# Tuning a nanobody against a Streptomyces protein

The surface covered by this nanobody was a stretch of beta strands and neighboring loops, with hydrophobic side chains set among charged ones. It belongs to a hydantoinase B/oxoprolinase domain-containing protein from Streptomyces.

The target sequence, possibly a single domain: MRTPDRYRLTFTHEGSGIGATTDKVVVERTDTLGPGGNPVYCDPTGILRAEISPAGEVRMLASGGYQSPLPPSAEPLRQS

The starting nanobody: EVQLVESGGGLVQPGGSLTLSCAASGFPVRYNVMAWYRQAPGKKRELVAGIAMRSGTAYADSVKGRFTISRDNAKNSVYLQMNSLRAEDTAVYYCAAEVPDEEIERAILYWGQGTLVTVSS

Predicted complex (target, then binder):
């Protein structure tokens, strides 16, 4: 199985108690590798950048200015 | 049904300020990455500022410290405050929204019509 072209990232935000909210973004693989040697994925604007391992582990990269205290989960999307 | 309408462009002297507005319809701006791009004559459209769904912001190096992006969820609008304007800021400014298309599982950038900002003495 080749490396996914796209992921849906889900950010879960801690709220007070019940009703934790989520945000979702689709990111696409670039031709760049991150510091850990895994592919870098970006959203269409380039603001959200992440290195994603073959196991689906996500490291958000700080170069885009976006910072989250919790790493998102990653769901691979169908290969095109 | 996704629509973005920019306003607030105009002629301004160097050192001046302008506020651009982007009124969105067809989706709530709260849950989407929103951005301002600009395109000067003969140049590629470039990202100026973006705001993520949790208020994280990013700016092009050329505008950091001078421009501020903000969002008003109640008015479903996004703003670009531009201060200390320079001649090189002259461009058509476009609002953009990153909206997921669940049928093709991709995020699509939607664009407004653009608003012209001219910085000239």
């Amino acid at each position: 199985m080749r490396t996914p072209d796209r992921y849906r990232l889900t950010f879960t935000h801690e709220g007070s108690g019940i009703g934790a909210t989520t945000d979702k973004v689709v990111v696409e693989r670039t031709d760049t590798l991150g510091p850990g040697g895994n592919p870098v994925y970006c959203d269409p604007t380039g603001i959200l950048r992440a290195e994603i391992s073959p196991a689906g582990e996500v490291r958000m990269l700080a170069s885009g200015g976006y910072q989250s205290p919790l790493p998102p989960s990653a769901e691979p999307l169908r290969q095109s | 049904e996704v629509q973005l309408v920019e306003s607030g462009g105009g002629l301004v002297q160097p050192g001046g300020s302008l506020t651009l507005s982007c009124a969105a319809s067809g989706f709530p701006v709260r849950y989407n990455v929103m951005a301002w791009y600009r395109q000067a004559p003969g140049k590629k459209r470039e990202l100026v500022a973006g705001i993520a769904m949790r208020s994280g912001t990013a700016y092009a190096d050329s505008v950091k410290g001078r421009f501020t992006i903000s969002r008003d969820n109640a008015k479903n609008s996004v703003y670009l405050q531009m201060n200390s304007l320079r001649a090189e800021d002259t461009a058509v400014y476009y609002c953009a929204a990153e909206v997921p298309d669940e049928e093709i599982e991709r995020a699509i950038l939607y664009w407004g019509q653009g608003t012209l900002v001219t910085v000239s003495s």

All structures were generated by a model, and their effects on binding were computed rather than measured. Residues are numbered sequentially along each chain, not by an antibody scheme. Every replacement was made in the nanobody, on the running best design.

Step 1. T57V, E105K, R106N and A107L came together. Thr57 had grazed target Gly64 and Gly65, Glu105 and Arg106 had formed salt bridges with target Arg8 and Glu28 respectively, and Ala107 had rested on target Pro44. Predicted affinity fell sharply, and the variant could not be placed reliably. Disrupting both charge pairs was a plausible cause, though no replacement was tested alone.

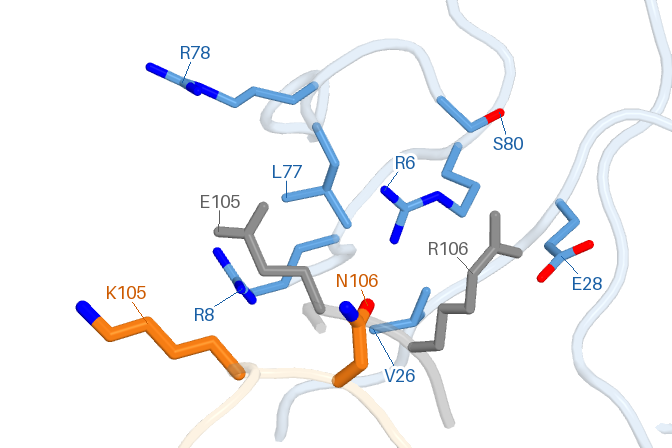
R106N and E105K overlaid on the earlier pose, with old side chains gray, new ones orange, and target residues, including Arg6, Arg8 and Glu28, blue. Only one of the repeated predictions is pictured each time, with dashes for its possible hydrogen bonds; some don't hold up in repeat predictions, and the text doesn't count them.

Step 2. Y31K, E105L, R106Y and L109Y changed the same salt-bridging pair, plus Tyr31, which had brushed target Asp23, and Leu109, which had lain against target Pro44. The variant was predicted to bind far more weakly, and its position was uncertain. The shared loss of charge pairing again suggested a reason, and the starting design stayed.

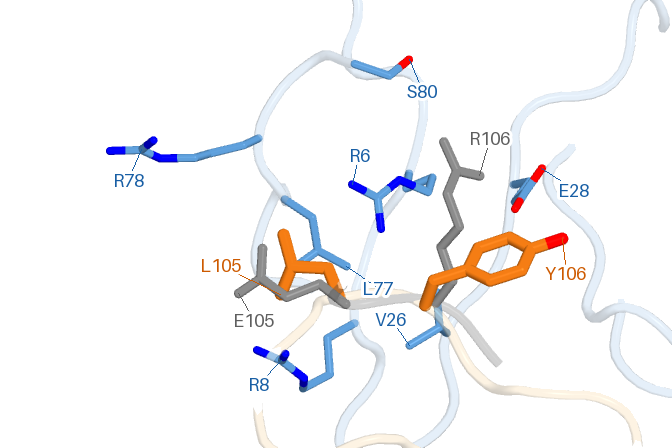
R106Y and E105L overlaid on the earlier pose, near target Arg6, Arg8 and Glu28.

Step 3. Y31H altered only the CDR1 tyrosine that skimmed target Asp23. Predicted affinity increased, making this the running best. His31 hydrogen-bonded to that aspartate, so either the bond or the smaller ring could have helped.

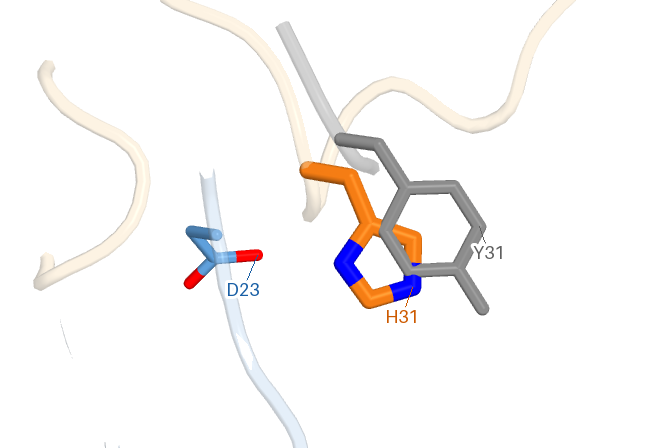
Y31H beside target Asp23.

Step 4. H31R, V33S, P100W and A107F replaced residues that had, respectively, bonded to target Asp23, contacted Leu48, grazed Lys24 and leaned on Pro44. The set was expected to reduce affinity greatly and was dropped. No dependable pose emerged, but lost hydrophobic contact or crowding by the large new side chains may have contributed.

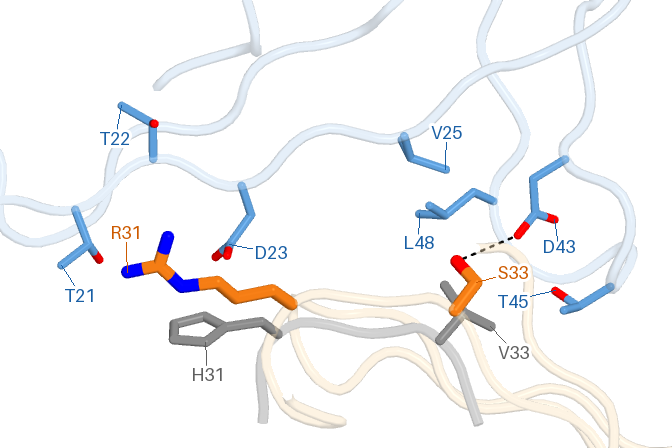
V33S and H31R with target residues including Asp23, Val25 and Leu48.

Step 5. V33I lengthened the CDR1 valine lying against target Leu48. Predicted affinity held about level, so the running best kept valine. Isoleucine also reached target Val25 and Asp43, suggesting room for an extra carbon but little reward for it.

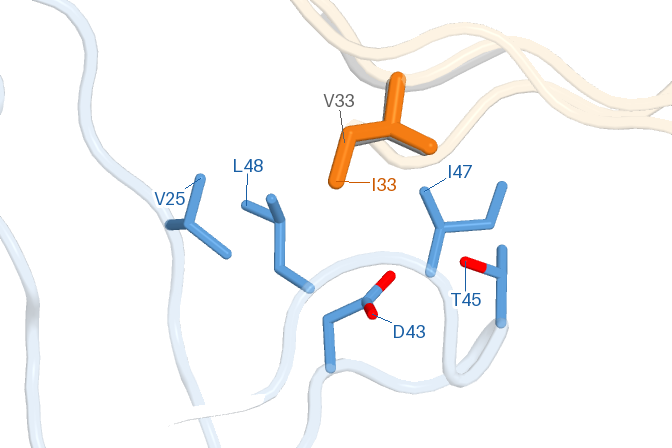
V33I among target Val25, Asp43 and Leu48.

Step 6. E98R reversed the charge of a CDR3 glutamate that had touched target Pro44 and the likewise negative Asp43. It was predicted to diminish binding severely, and the model found no convincing placement. Although a positive charge might seem suited to an aspartate, arginine may have been too large for the space.

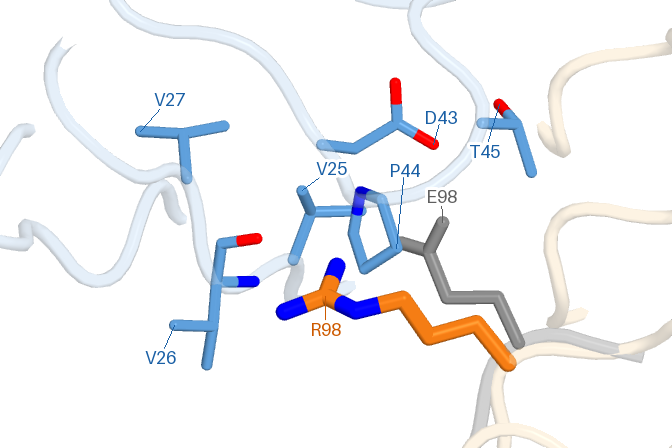
E98R overlaid on the earlier pose, near target Asp43, Pro44 and Thr45.

Step 7. V33I returned alongside A52I, S55L and A58H in CDR2. Val33 and Ala58 had contacted target Leu48 and Ile47 respectively, while Ala52 and Ser55 had scarcely reached target Leu48 and Tyr66. This design was predicted to bind more tightly, and all four replacements were carried forward. Ile33 met target Asp43 and Leu48, and Ile52 nestled among target Ile47, Leu48 and Tyr66. Leu55 reached target Phe11, while His58 and the nanobody's framework Leu47 both touched target Ile47. Fuller coverage of this hydrophobic patch probably helped, though the credit belonged to the group.

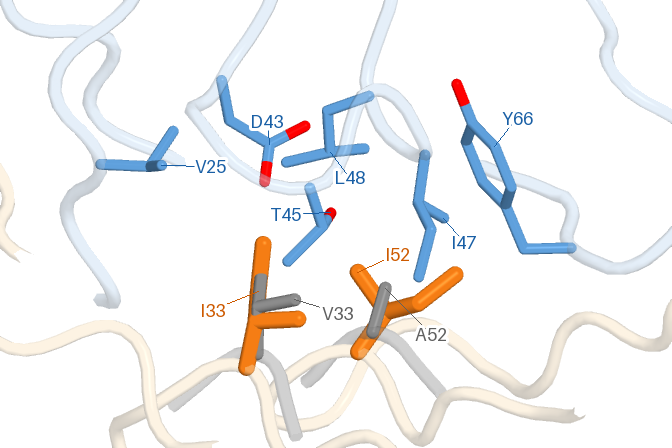
V33I and A52I with target residues including Ile47, Leu48 and Tyr66.

Step 8. I104T changed a CDR3 residue whose backbone hydrogen-bonded to target Arg6. Predicted binding was essentially unchanged, and isoleucine stayed. Threonine kept the bond, as might be expected of a main-chain contact.

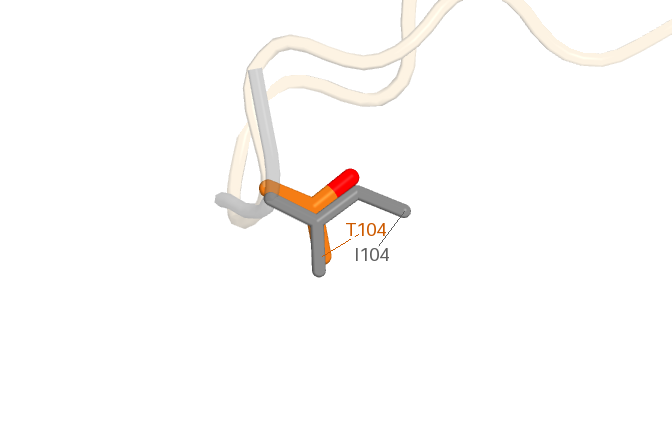
I104T, with no target residue close enough to be drawn.

Step 9. L109I reshaped a CDR3 side chain that by then only skirted target Pro44 and Thr45. With predicted affinity about the same, it was not kept. Ile109 sat more closely against both, and nanobody Arg54 and Glu98 gained hydrogen bonds to the target backbone, but these extra contacts brought no evident benefit.

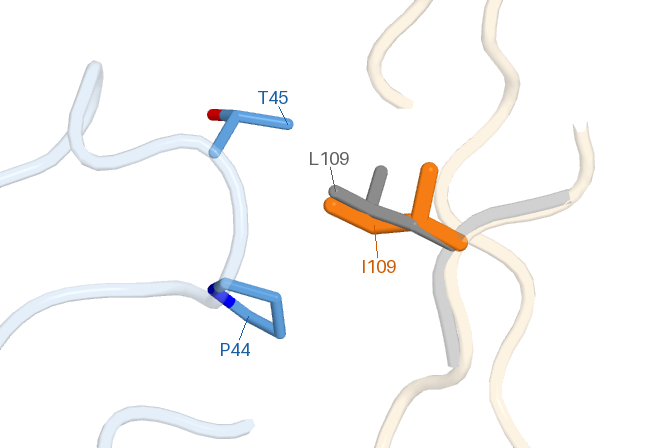
L109I beside target Pro44 and Thr45.

Step 10. I52E put a glutamate where isoleucine had contacted target Ile47, Leu48 and Tyr66. Predicted affinity decreased, so Ile52 remained. Of those partners, Glu52 retained only Leu48. Nanobody contacts also shifted elsewhere, with Leu55 leaving target Phe11 and Ile104 losing its bond to target Arg6. Placing a charge in hydrophobic surroundings was the likely cost.

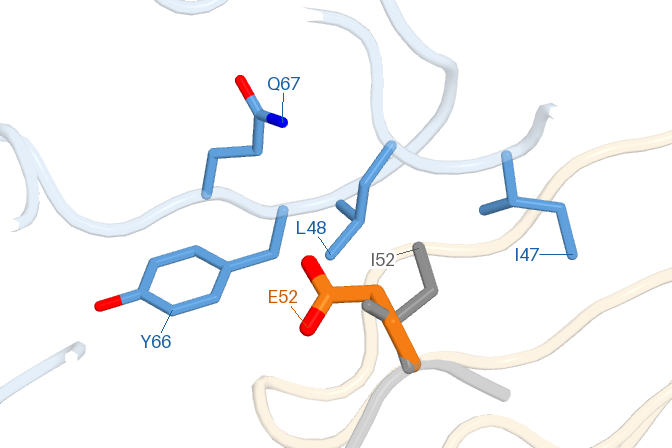
I52E among target Ile47, Leu48, Tyr66 and Gln67.

Step 11. T57Y replaced a CDR2 threonine joined to target Gly65 by a hydrogen bond between backbones. The variant was predicted to bind about equally well and was set aside. Tyr57 only brushed target Gly64 and Gly65, while nanobody Arg54 gained a bond to the backbone of target Thr22, perhaps offsetting the loss.

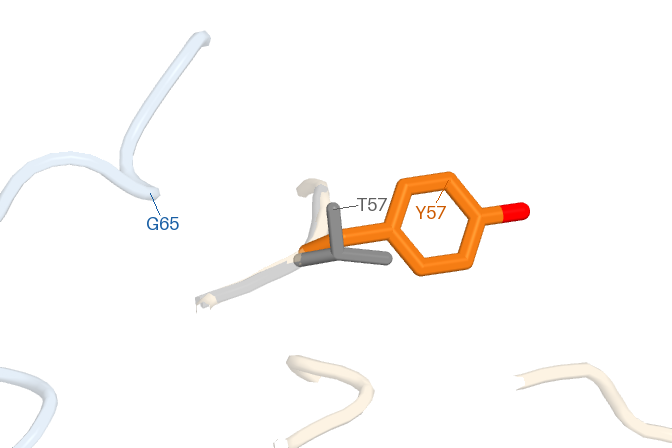
T57Y beside target Gly65.

Step 12. R54Y exchanged the CDR2 arginine that lay against target His13 and hydrogen-bonded to Thr21. Predicted affinity hardly moved, leaving the running best as it was. Tyrosine preserved the histidine contact without the bond, and nanobody Met53 lost contact with target Phe11. Neither lost interaction appeared essential.

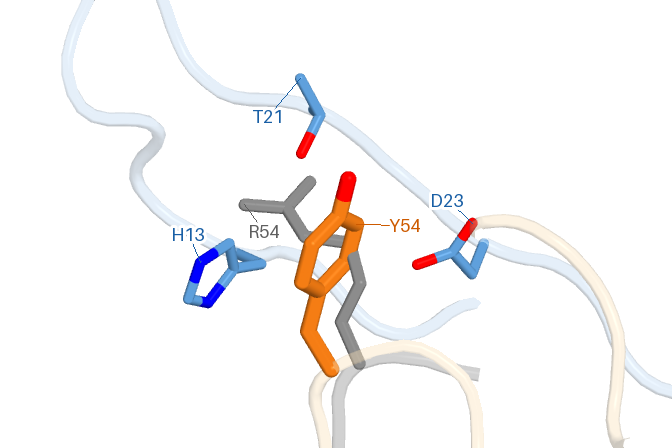
R54Y with target His13, Thr21 and Asp23.

Step 13. E98V revisited the glutamate next to target Asp43 and Pro44. This replacement was expected to enhance affinity and entered the running best. Val98 kept the proline contact without putting a negative charge beside the aspartate. It probably relieved repulsion while avoiding arginine's bulk.

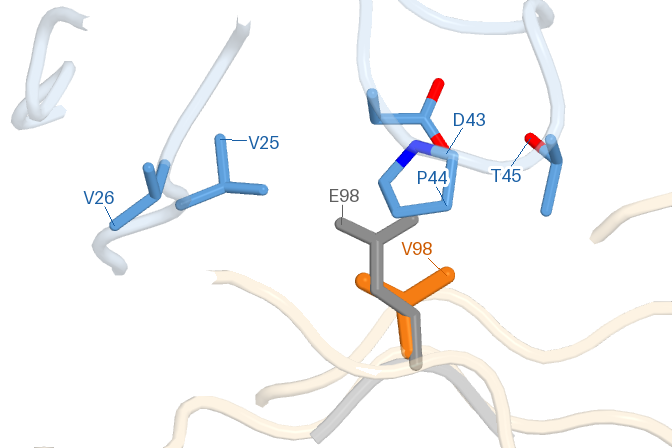
E98V near target Asp43, Pro44 and Thr45.

Step 14. G50A, I52L, E105R and A107V were combined. Gly50 had grazed target Ile47, Ile52 had contacted target Ile47 and Leu48, Glu105 had paired with target Arg8, and Ala107 had touched target Val26 and Pro44. Predicted affinity fell, and none was retained. Ala50 and Val107 kept the same partners, but Leu52 lost target Leu48. Arg105 held its backbone bond to target Arg6, yet gave up the salt bridge and approached the positive target Arg78. Charge mismatch and poorer packing were both plausible causes.

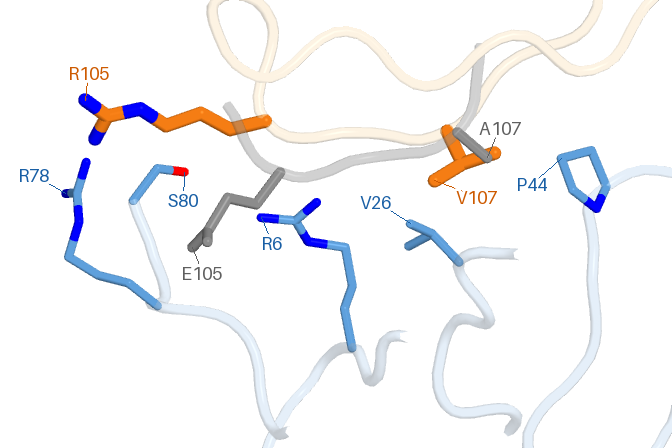
E105R and A107V near target Arg6, Pro44 and Arg78, with the old binder overlaid on the new pose.

Step 15. H31S shortened the residue hydrogen-bonded to target Asp23. Little change in affinity was predicted, and histidine stayed. Ser31 made only glancing contact there, while nanobody Arg54 traded its bond to target Thr21 for packing against Thr21 and Asp23. The gain in step 3 may therefore have owed more to removing tyrosine than to adding a bond.

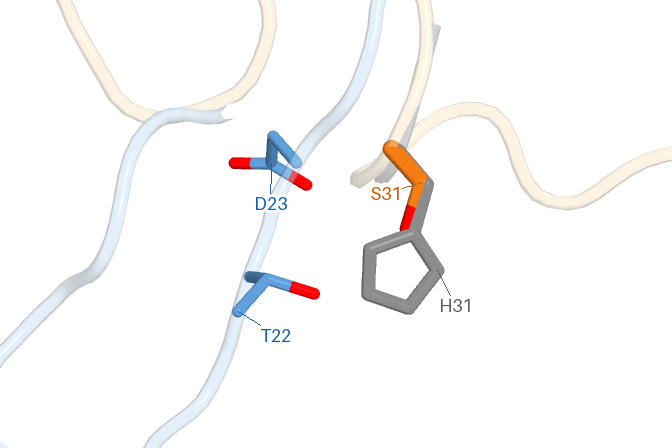
H31S beside target Thr22 and Asp23.

Step 16. V98F put an aromatic ring in place of the valine resting on target Pro44. It was predicted to diminish binding greatly. Phe98 contacted target Asp43 and Pro44, but nanobody Ile104 lost its backbone bond to target Arg6. As with arginine, size was the likely problem, perhaps pushing CDR3 out of position.

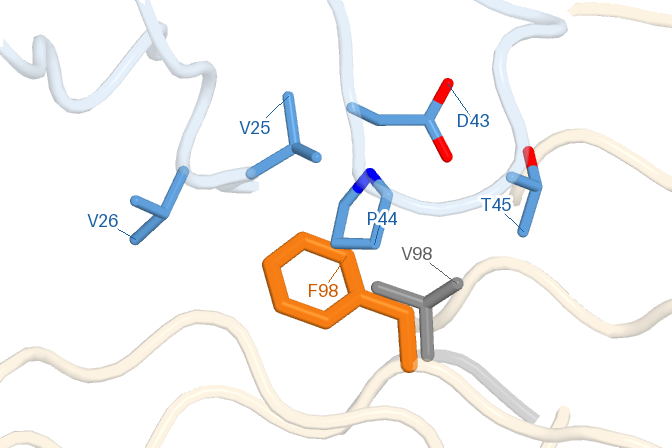
V98F near target Asp43, Pro44 and Thr45.

The best design overall came from step 13 and carried Y31H, V33I, A52I, S55L, A58H and E98V. It was predicted to bind far more tightly than the start, with moderate confidence in the modelled interface.

Its sequence: EVQLVESGGGLVQPGGSLTLSCAASGFPVRHNIMAWYRQAPGKKRELVAGIIMRLGTHYADSVKGRFTISRDNAKNSVYLQMNSLRAEDTAVYYCAAVVPDEEIERAILYWGQGTLVTVSS

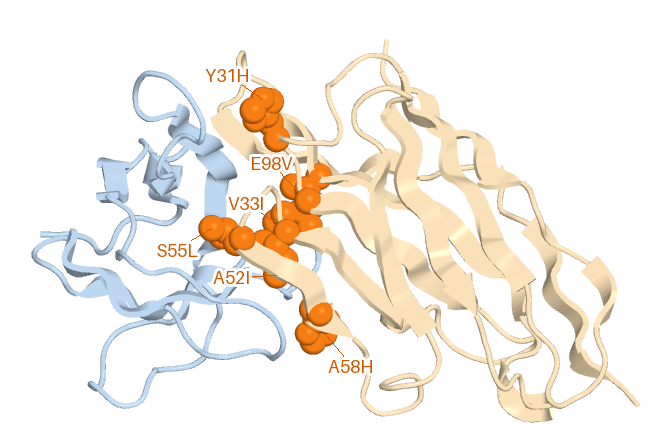
The final complex, with the target pale blue, the nanobody pale orange and side chains that differ from the start as orange spheres.

For this target, the predictions favored hydrophobic coverage of its Phe11, Ile47, Leu48 and Tyr66, supplied jointly by nanobody Ile33, Leu47, Ile52, Met53, Leu55 and His58. They preferred a compact, uncharged residue at nanobody position 98 and something smaller than tyrosine at 31. The better designs also kept Ala107 against target Pro44 and paired Glu105 and Arg106 with target Arg8 and Glu28, although these positions were only changed in groups. Nanobody positions 54, 57, 104 and 109 each tolerated the replacement tried there alone. The predictions argued against a negative charge at 52, an acidic or bulky residue at 98, and combinations that broke the CDR3 salt bridges.